User: Here is an 85-residue minibinder designed against a DUF6985 domain-containing protein from Nostocaceae.

Starting design: SEEEEFSEEEIREILEDPETAEEFIRLYYLRRRAKGLSVPPRRERRRMLYRLLRRRSGEVSEEDYEEFLEFAQRFIRMRRRRKRR

Target: MMESPRSYYDAEFGQIILEDNYWTLAQCAVLGDRRVRICVDFEQGQIGELSSLQREAIRQALALSPDVLHVTAPLVLQNYDVYRDMIGDESMPVLPNPIQVWDQVTFSYIYVEYDLDIATFKLIAGCDWDPEHGLEVRFRNGVADDADQIGETGR

How does the binder sit on the target?

Model: The predictions do not settle on a placement, so none of its contacts can be trusted. Every structure discussed here, like every gain, loss or lack of change in affinity, is a computed estimate and not a measurement.

User: What does the swap R42H do to the binder?

Model: Arg42, in helix 3, has no known partner on the target. The variant ranks worse than the start. Its placement is also uncertain, so contacts cannot explain the drop.

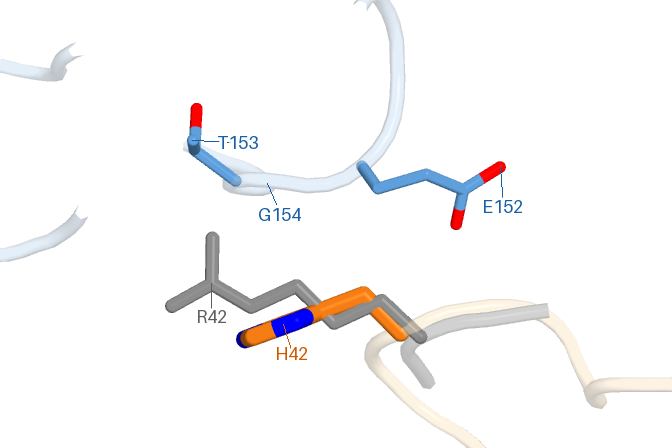
R42H with target Glu152, Thr153 and Gly154, the old binder overlaid on the new pose, with the old side chain gray, the new one orange and target residues blue. Here and below, any dashes link polar atoms that lie close in one sampled model; some don't hold up in repeat predictions, and the text doesn't count them.

User: What about L30Y and R33Y together?

Model: Leu30 and Arg33 lie in binder helix 2, with no dependable contacts. The pair is computed to be unfavorable. No clear binding mode emerges, and the effects of the two tyrosines cannot be separated.

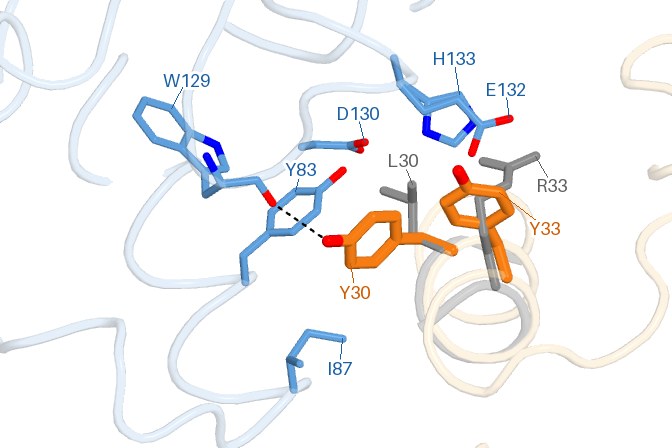
L30Y and R33Y with target Tyr83, Ile87, Asp130 and Glu132, the old binder overlaid on the new pose.

User: And R31V?

Model: This replaces Arg31 in binder helix 2, whose partners are unknown, with a short, branched hydrophobic residue. Predicted affinity is lower. The binder remains unplaced, leaving the cause open.

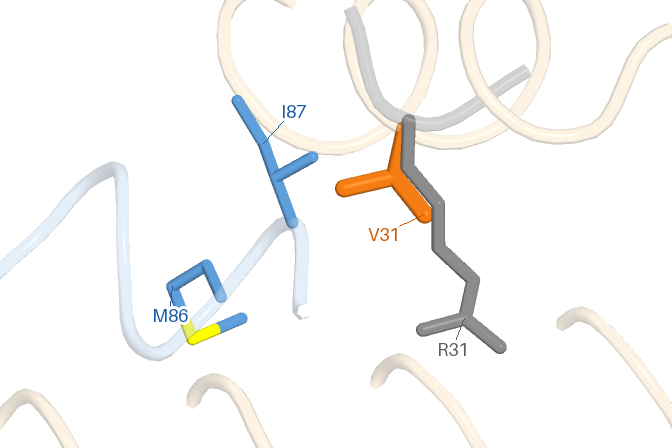
R31V with target Met86 and Ile87.

User: How does R26A fare?

Model: Arg26, on the same helix, likewise has no assignable contacts. Cutting it back to alanine is expected to reduce affinity. Losing a positive charge might matter against this acidic target, but there is no reliable pose to support that.

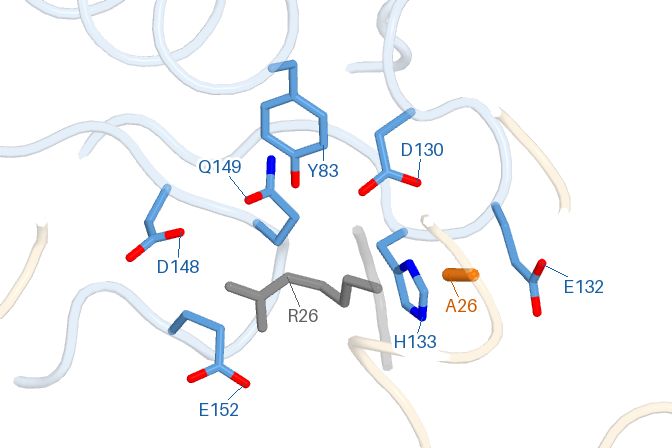
R26A with target residues including His133, Gln149 and Glu152.

User: What happens next door with L27R?

Model: What binder Leu27 touches in the starting design is unclear. With arginine there, the design ranks worse. It still lacks a defined interface, though the result suggests that extra positive charge is not enough by itself.

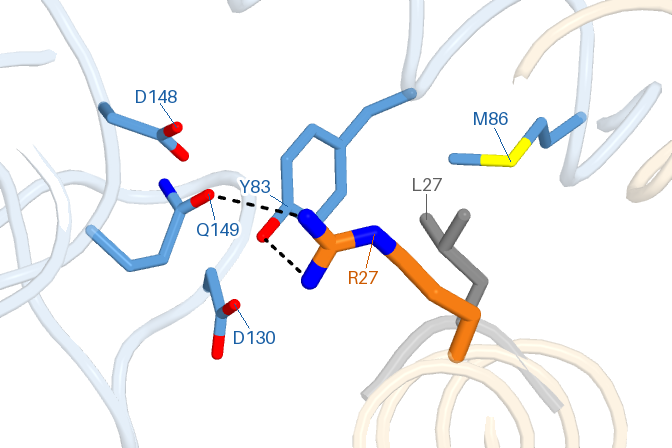
L27R with target Tyr83, Met86, Asp130, Asp148 and Gln149.

User: And R45Y?

Model: Arg45 belongs to binder helix 3 and has no established partner. Trading its charge for an aromatic ring is computed to be unfavorable. The placement is too uncertain to say why.

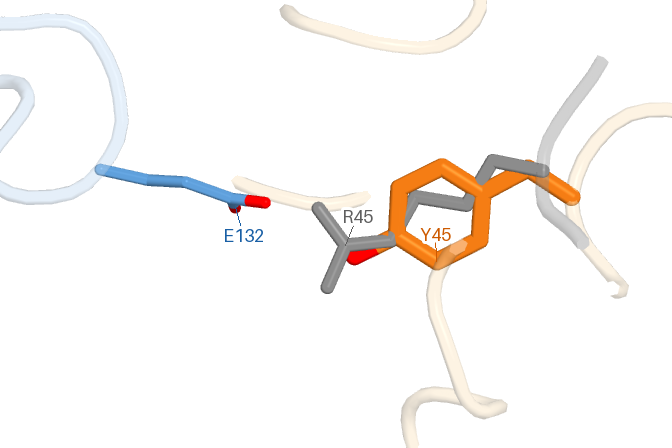
R45Y with target Glu132.

User: What about the same exchange elsewhere, R74Y?

Model: Arg74 is in binder helix 4, its contacts also unresolved. This variant has lower predicted affinity than the start. The tyrosine cannot be located reliably against the target, so no structural reason follows.

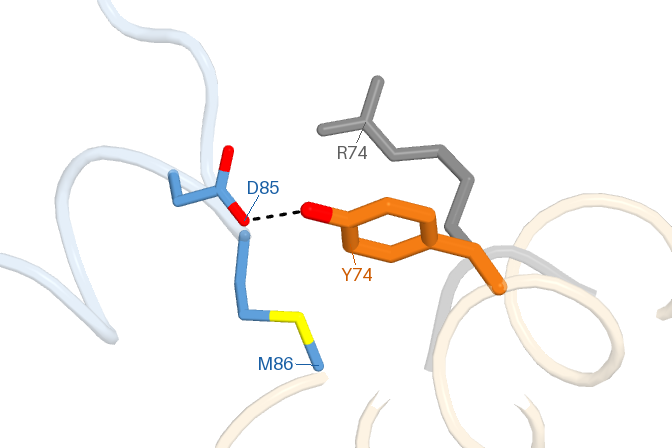
R74Y with target Asp85 and Met86.

User: How does R31L compare?

Model: Binder Arg31, still without known contacts, becomes leucine, and the variant ranks worse. The pose stays uncertain. Taken with valine, this suggests that hydrophobicity alone is not what the position needs.

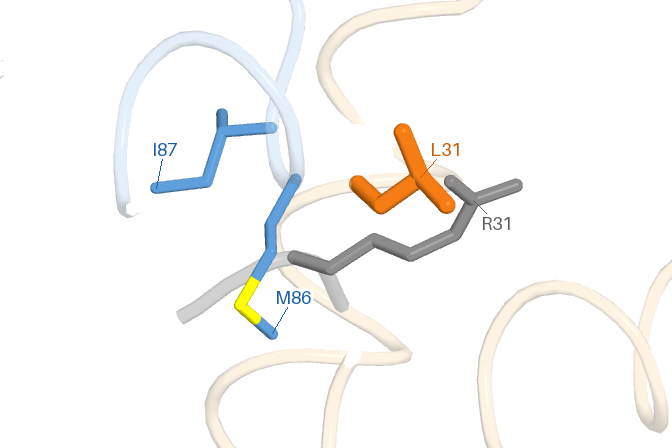
R31L with target Met86 and Ile87.

User: What comes of combining L27Q and R74H?

Model: Neither binder Leu27 nor Arg74 has a trustworthy contact to compare against. Together the swaps are expected to reduce affinity. The variant finds no convincing placement, and either change could be responsible.

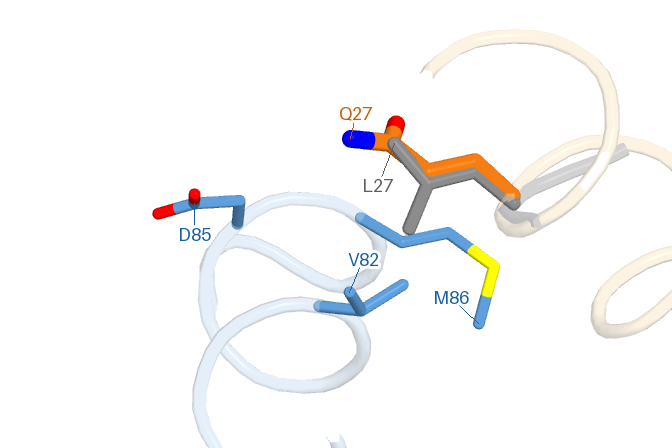
L27Q with target Val82, Asp85 and Met86, the old binder overlaid on the new pose.

User: And F6Y with R31S?

Model: Phe6 lies in a binder loop and Arg31 in helix 2, both without defined partners. This variant ranks better and becomes the best design so far, so both swaps carry forward.

The binder now has a pose that can be interpreted. Its Ser31 grazes target Met86 and Ile87, while its Tyr6 makes no consistent contact with the target. A small residue at 31 may let helix 2 approach that hydrophobic surface where arginine, valine and leucine do not fit. Because the swaps come together, however, neither can be given the credit.

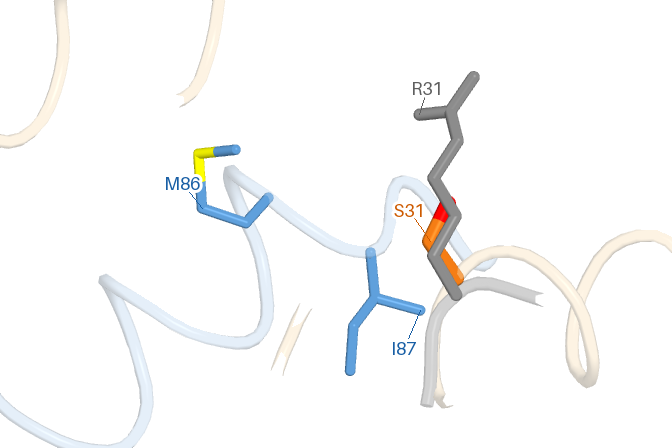
R31S with target Met86 and Ile87.

User: From there, what does S31A do?

Model: Binder Ser31 is in only light contact with target Met86 and Ile87. Predicted affinity is higher with alanine, and the swap is kept.

Ala31 brushes the same residues, and binder Arg26 gains packing against target Glu152. Alanine stays small while dropping the hydroxyl, which is costly to shield from water without a hydrogen-bond partner. That probably suits these nonpolar neighbors and may let the helix settle a little differently.

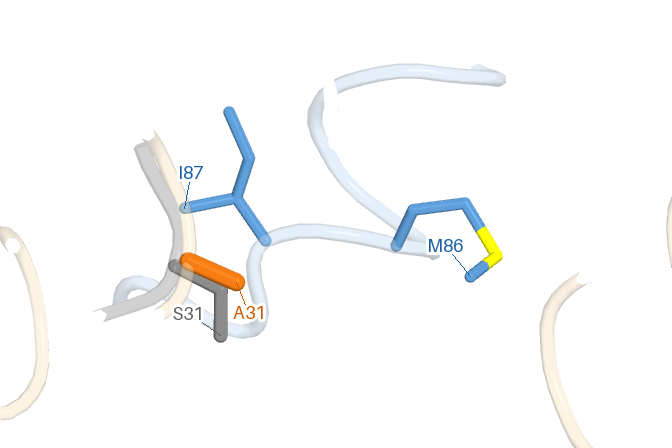
S31A with target Met86 and Ile87.

User: What about F75W?

Model: Phe75, in binder helix 4, only just reaches target Met86. Tryptophan is computed to be unfavorable relative to the best design so far, so phenylalanine stays.

The larger ring does rest against Met86, but binder Arg26 loses its packing with target Gln149. The added bulk may shift the binder, improving one contact at the expense of another on a different helix.

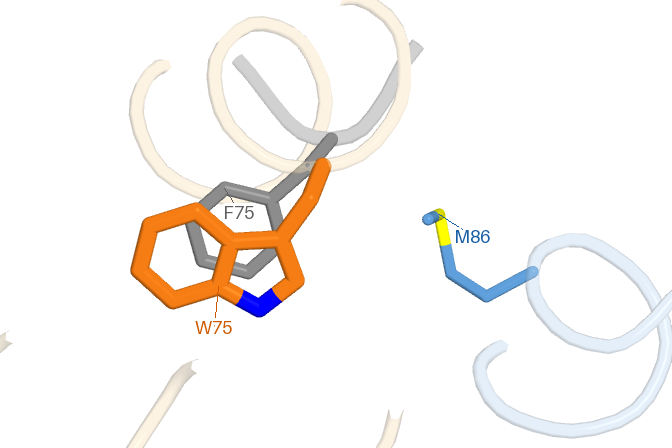
F75W with target Met86.

User: How does R45E come out?

Model: In the best design so far, binder Arg45 forms a salt bridge with target Glu132. Predicted affinity is far lower after the swap, and the binder no longer has a dependable pose. Reversing the charge probably turns an attraction into a repulsion between two carboxylates. The earlier loss with tyrosine also fits a need for positive charge here.

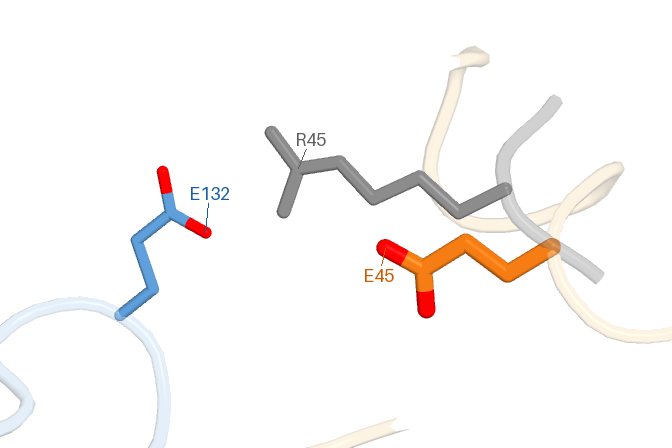
R45E with target Glu132.

User: And M78F?

Model: Met78, in binder helix 4, lies against target Val82 and Met86. The variant ranks far worse, and its placement becomes uncertain. Both side chains are hydrophobic, so shape is the likely issue: methionine can bend to follow the target helix, whereas phenylalanine brings a broad, rigid ring.

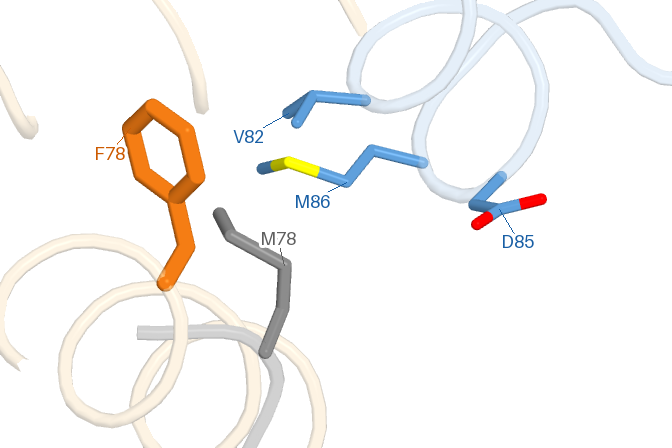
M78F with target Val82, Asp85 and Met86.

User: What if F75W is paired with M78Y?

Model: Binder Phe75 skims target Met86, and binder Met78 nestles against target Val82 and Met86. The combination is computed to be strongly unfavorable. No reliable interface remains to inspect. Tryptophan at 75 is already a predicted loss alone, and tyrosine at 78 may share phenylalanine's poor fit, although its own effect is not isolated.

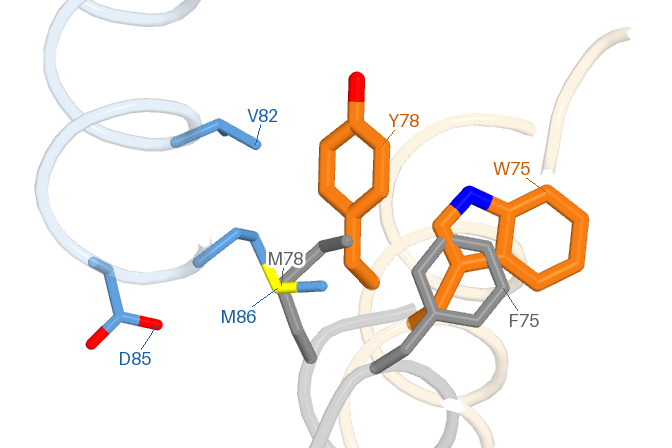
M78Y and F75W with target Val82, Asp85 and Met86.

User: What is the effect of L27E?

Model: In the best design so far, Leu27 of binder helix 2 sits against target Tyr83 and Met86. With glutamate there, predicted affinity is much lower, and the binder loses its defined placement. The swap probably removes hydrophobic packing and forces a charge against a largely nonpolar surface. Arginine here also ranks worse, as does the variant containing glutamine, which fits a preference for a nonpolar side chain.

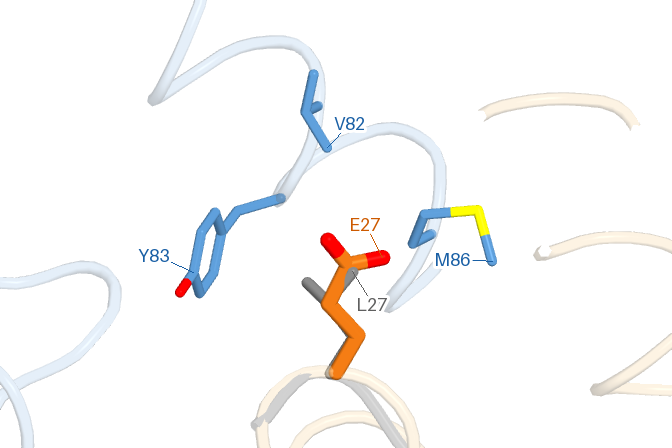
L27E with target Val82, Tyr83 and Met86, the variant overlaid on the earlier design's pose.

User: And M78Y with R79Y?

Model: Binder Met78 rests against target Val82 and Met86, while its helix 4 neighbor Arg79 has no persistent target contact. These swaps are expected to reduce affinity greatly, and the pose is again unresolved. A contribution from Tyr79 cannot be excluded, but every variant with a ring at 78 ranks far worse, which points to that position as the likely common cause.

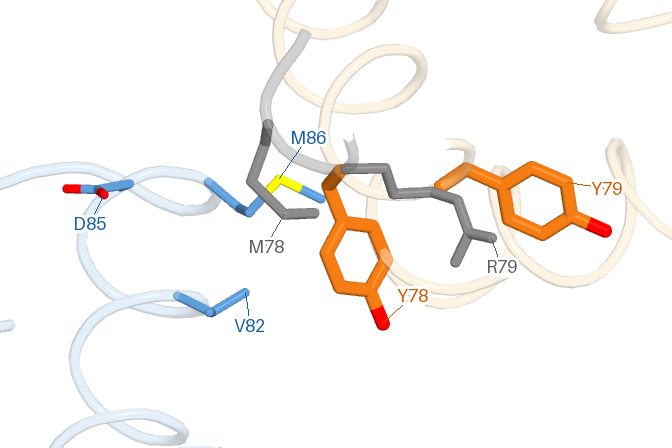
M78Y and R79Y with target Val82, Asp85 and Met86.

User: How does L30A fare?

Model: Leu30, in binder helix 2, lies against target Tyr83, Ile87 and Asp130. The variant ranks far better than the best design so far, and the swap is kept.

Ala30 still meets target Tyr83 and Ile87 but no longer reaches Asp130. Binder Ala31 now sits snugly against target Ile87, and binder Glu19 gains a salt bridge with target Arg155. Leucine may prop the helix away from the surface while crowding a charged aspartate, so trimming it probably lets more of the helix engage. The earlier loss with tyrosine at 30 is consistent with this, though that variant also changes binder Arg33.

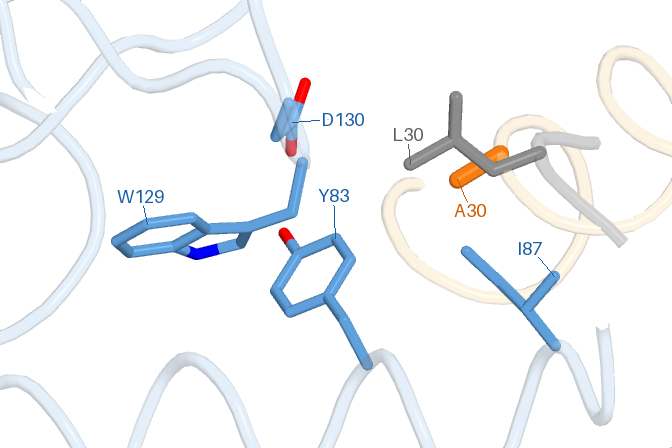
L30A with target Tyr83, Ile87, Trp129 and Asp130.

User: Which design is best overall?

Model: It is the one carrying F6Y, L30A and R31A, the last reached by way of serine. It ranks far better than the start, and its interface is predicted with confidence.

Final design: SEEEEYSEEEIREILEDPETAEEFIRLYYAARRAKGLSVPPRRERRRMLYRLLRRRSGEVSEEDYEEFLEFAQRFIRMRRRRKRR

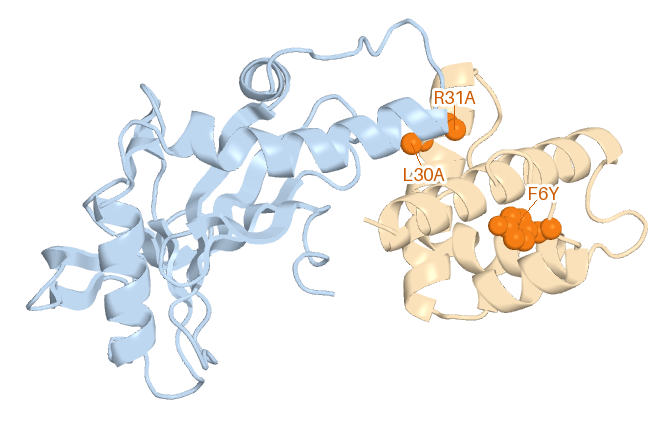
The whole final complex, with the target pale blue, the binder pale orange and the side chains that differ from the start as orange spheres.

User: So what does this target want from a binder?

Model: The predictions favor a close nonpolar fit around target Val82, Tyr83, Met86 and Ile87. On binder helix 2, that means leucine at 27 and small side chains at 30 and 31, where alanine does best among those tried. On binder helix 4, it means a flexible methionine at 78. Binder Phe71 also lies against target Met86, and binder Arg74 hydrogen-bonds to the backbone of target Asp85 and Met86.

Around that patch, the predictions favor positive side chains facing the target's acidic residues. Binder Arg33, Arg42 and Arg45 form salt bridges with target Glu132, and binder Arg26 pairs with target Glu152 while resting against His133 and Gln149. Binder Arg81 and Glu19 pair with target Asp85 and Arg155 respectively, though no swap tests either of them, or Phe71.

The changes to avoid, by these estimates, are a charge at binder position 27, bulk at 30 or 31, tryptophan at 75, an aromatic ring at 78 and loss of the interface arginines, especially a charge reversal at 45. Here, making room for a helix to settle appears to help more than enlarging its side chains.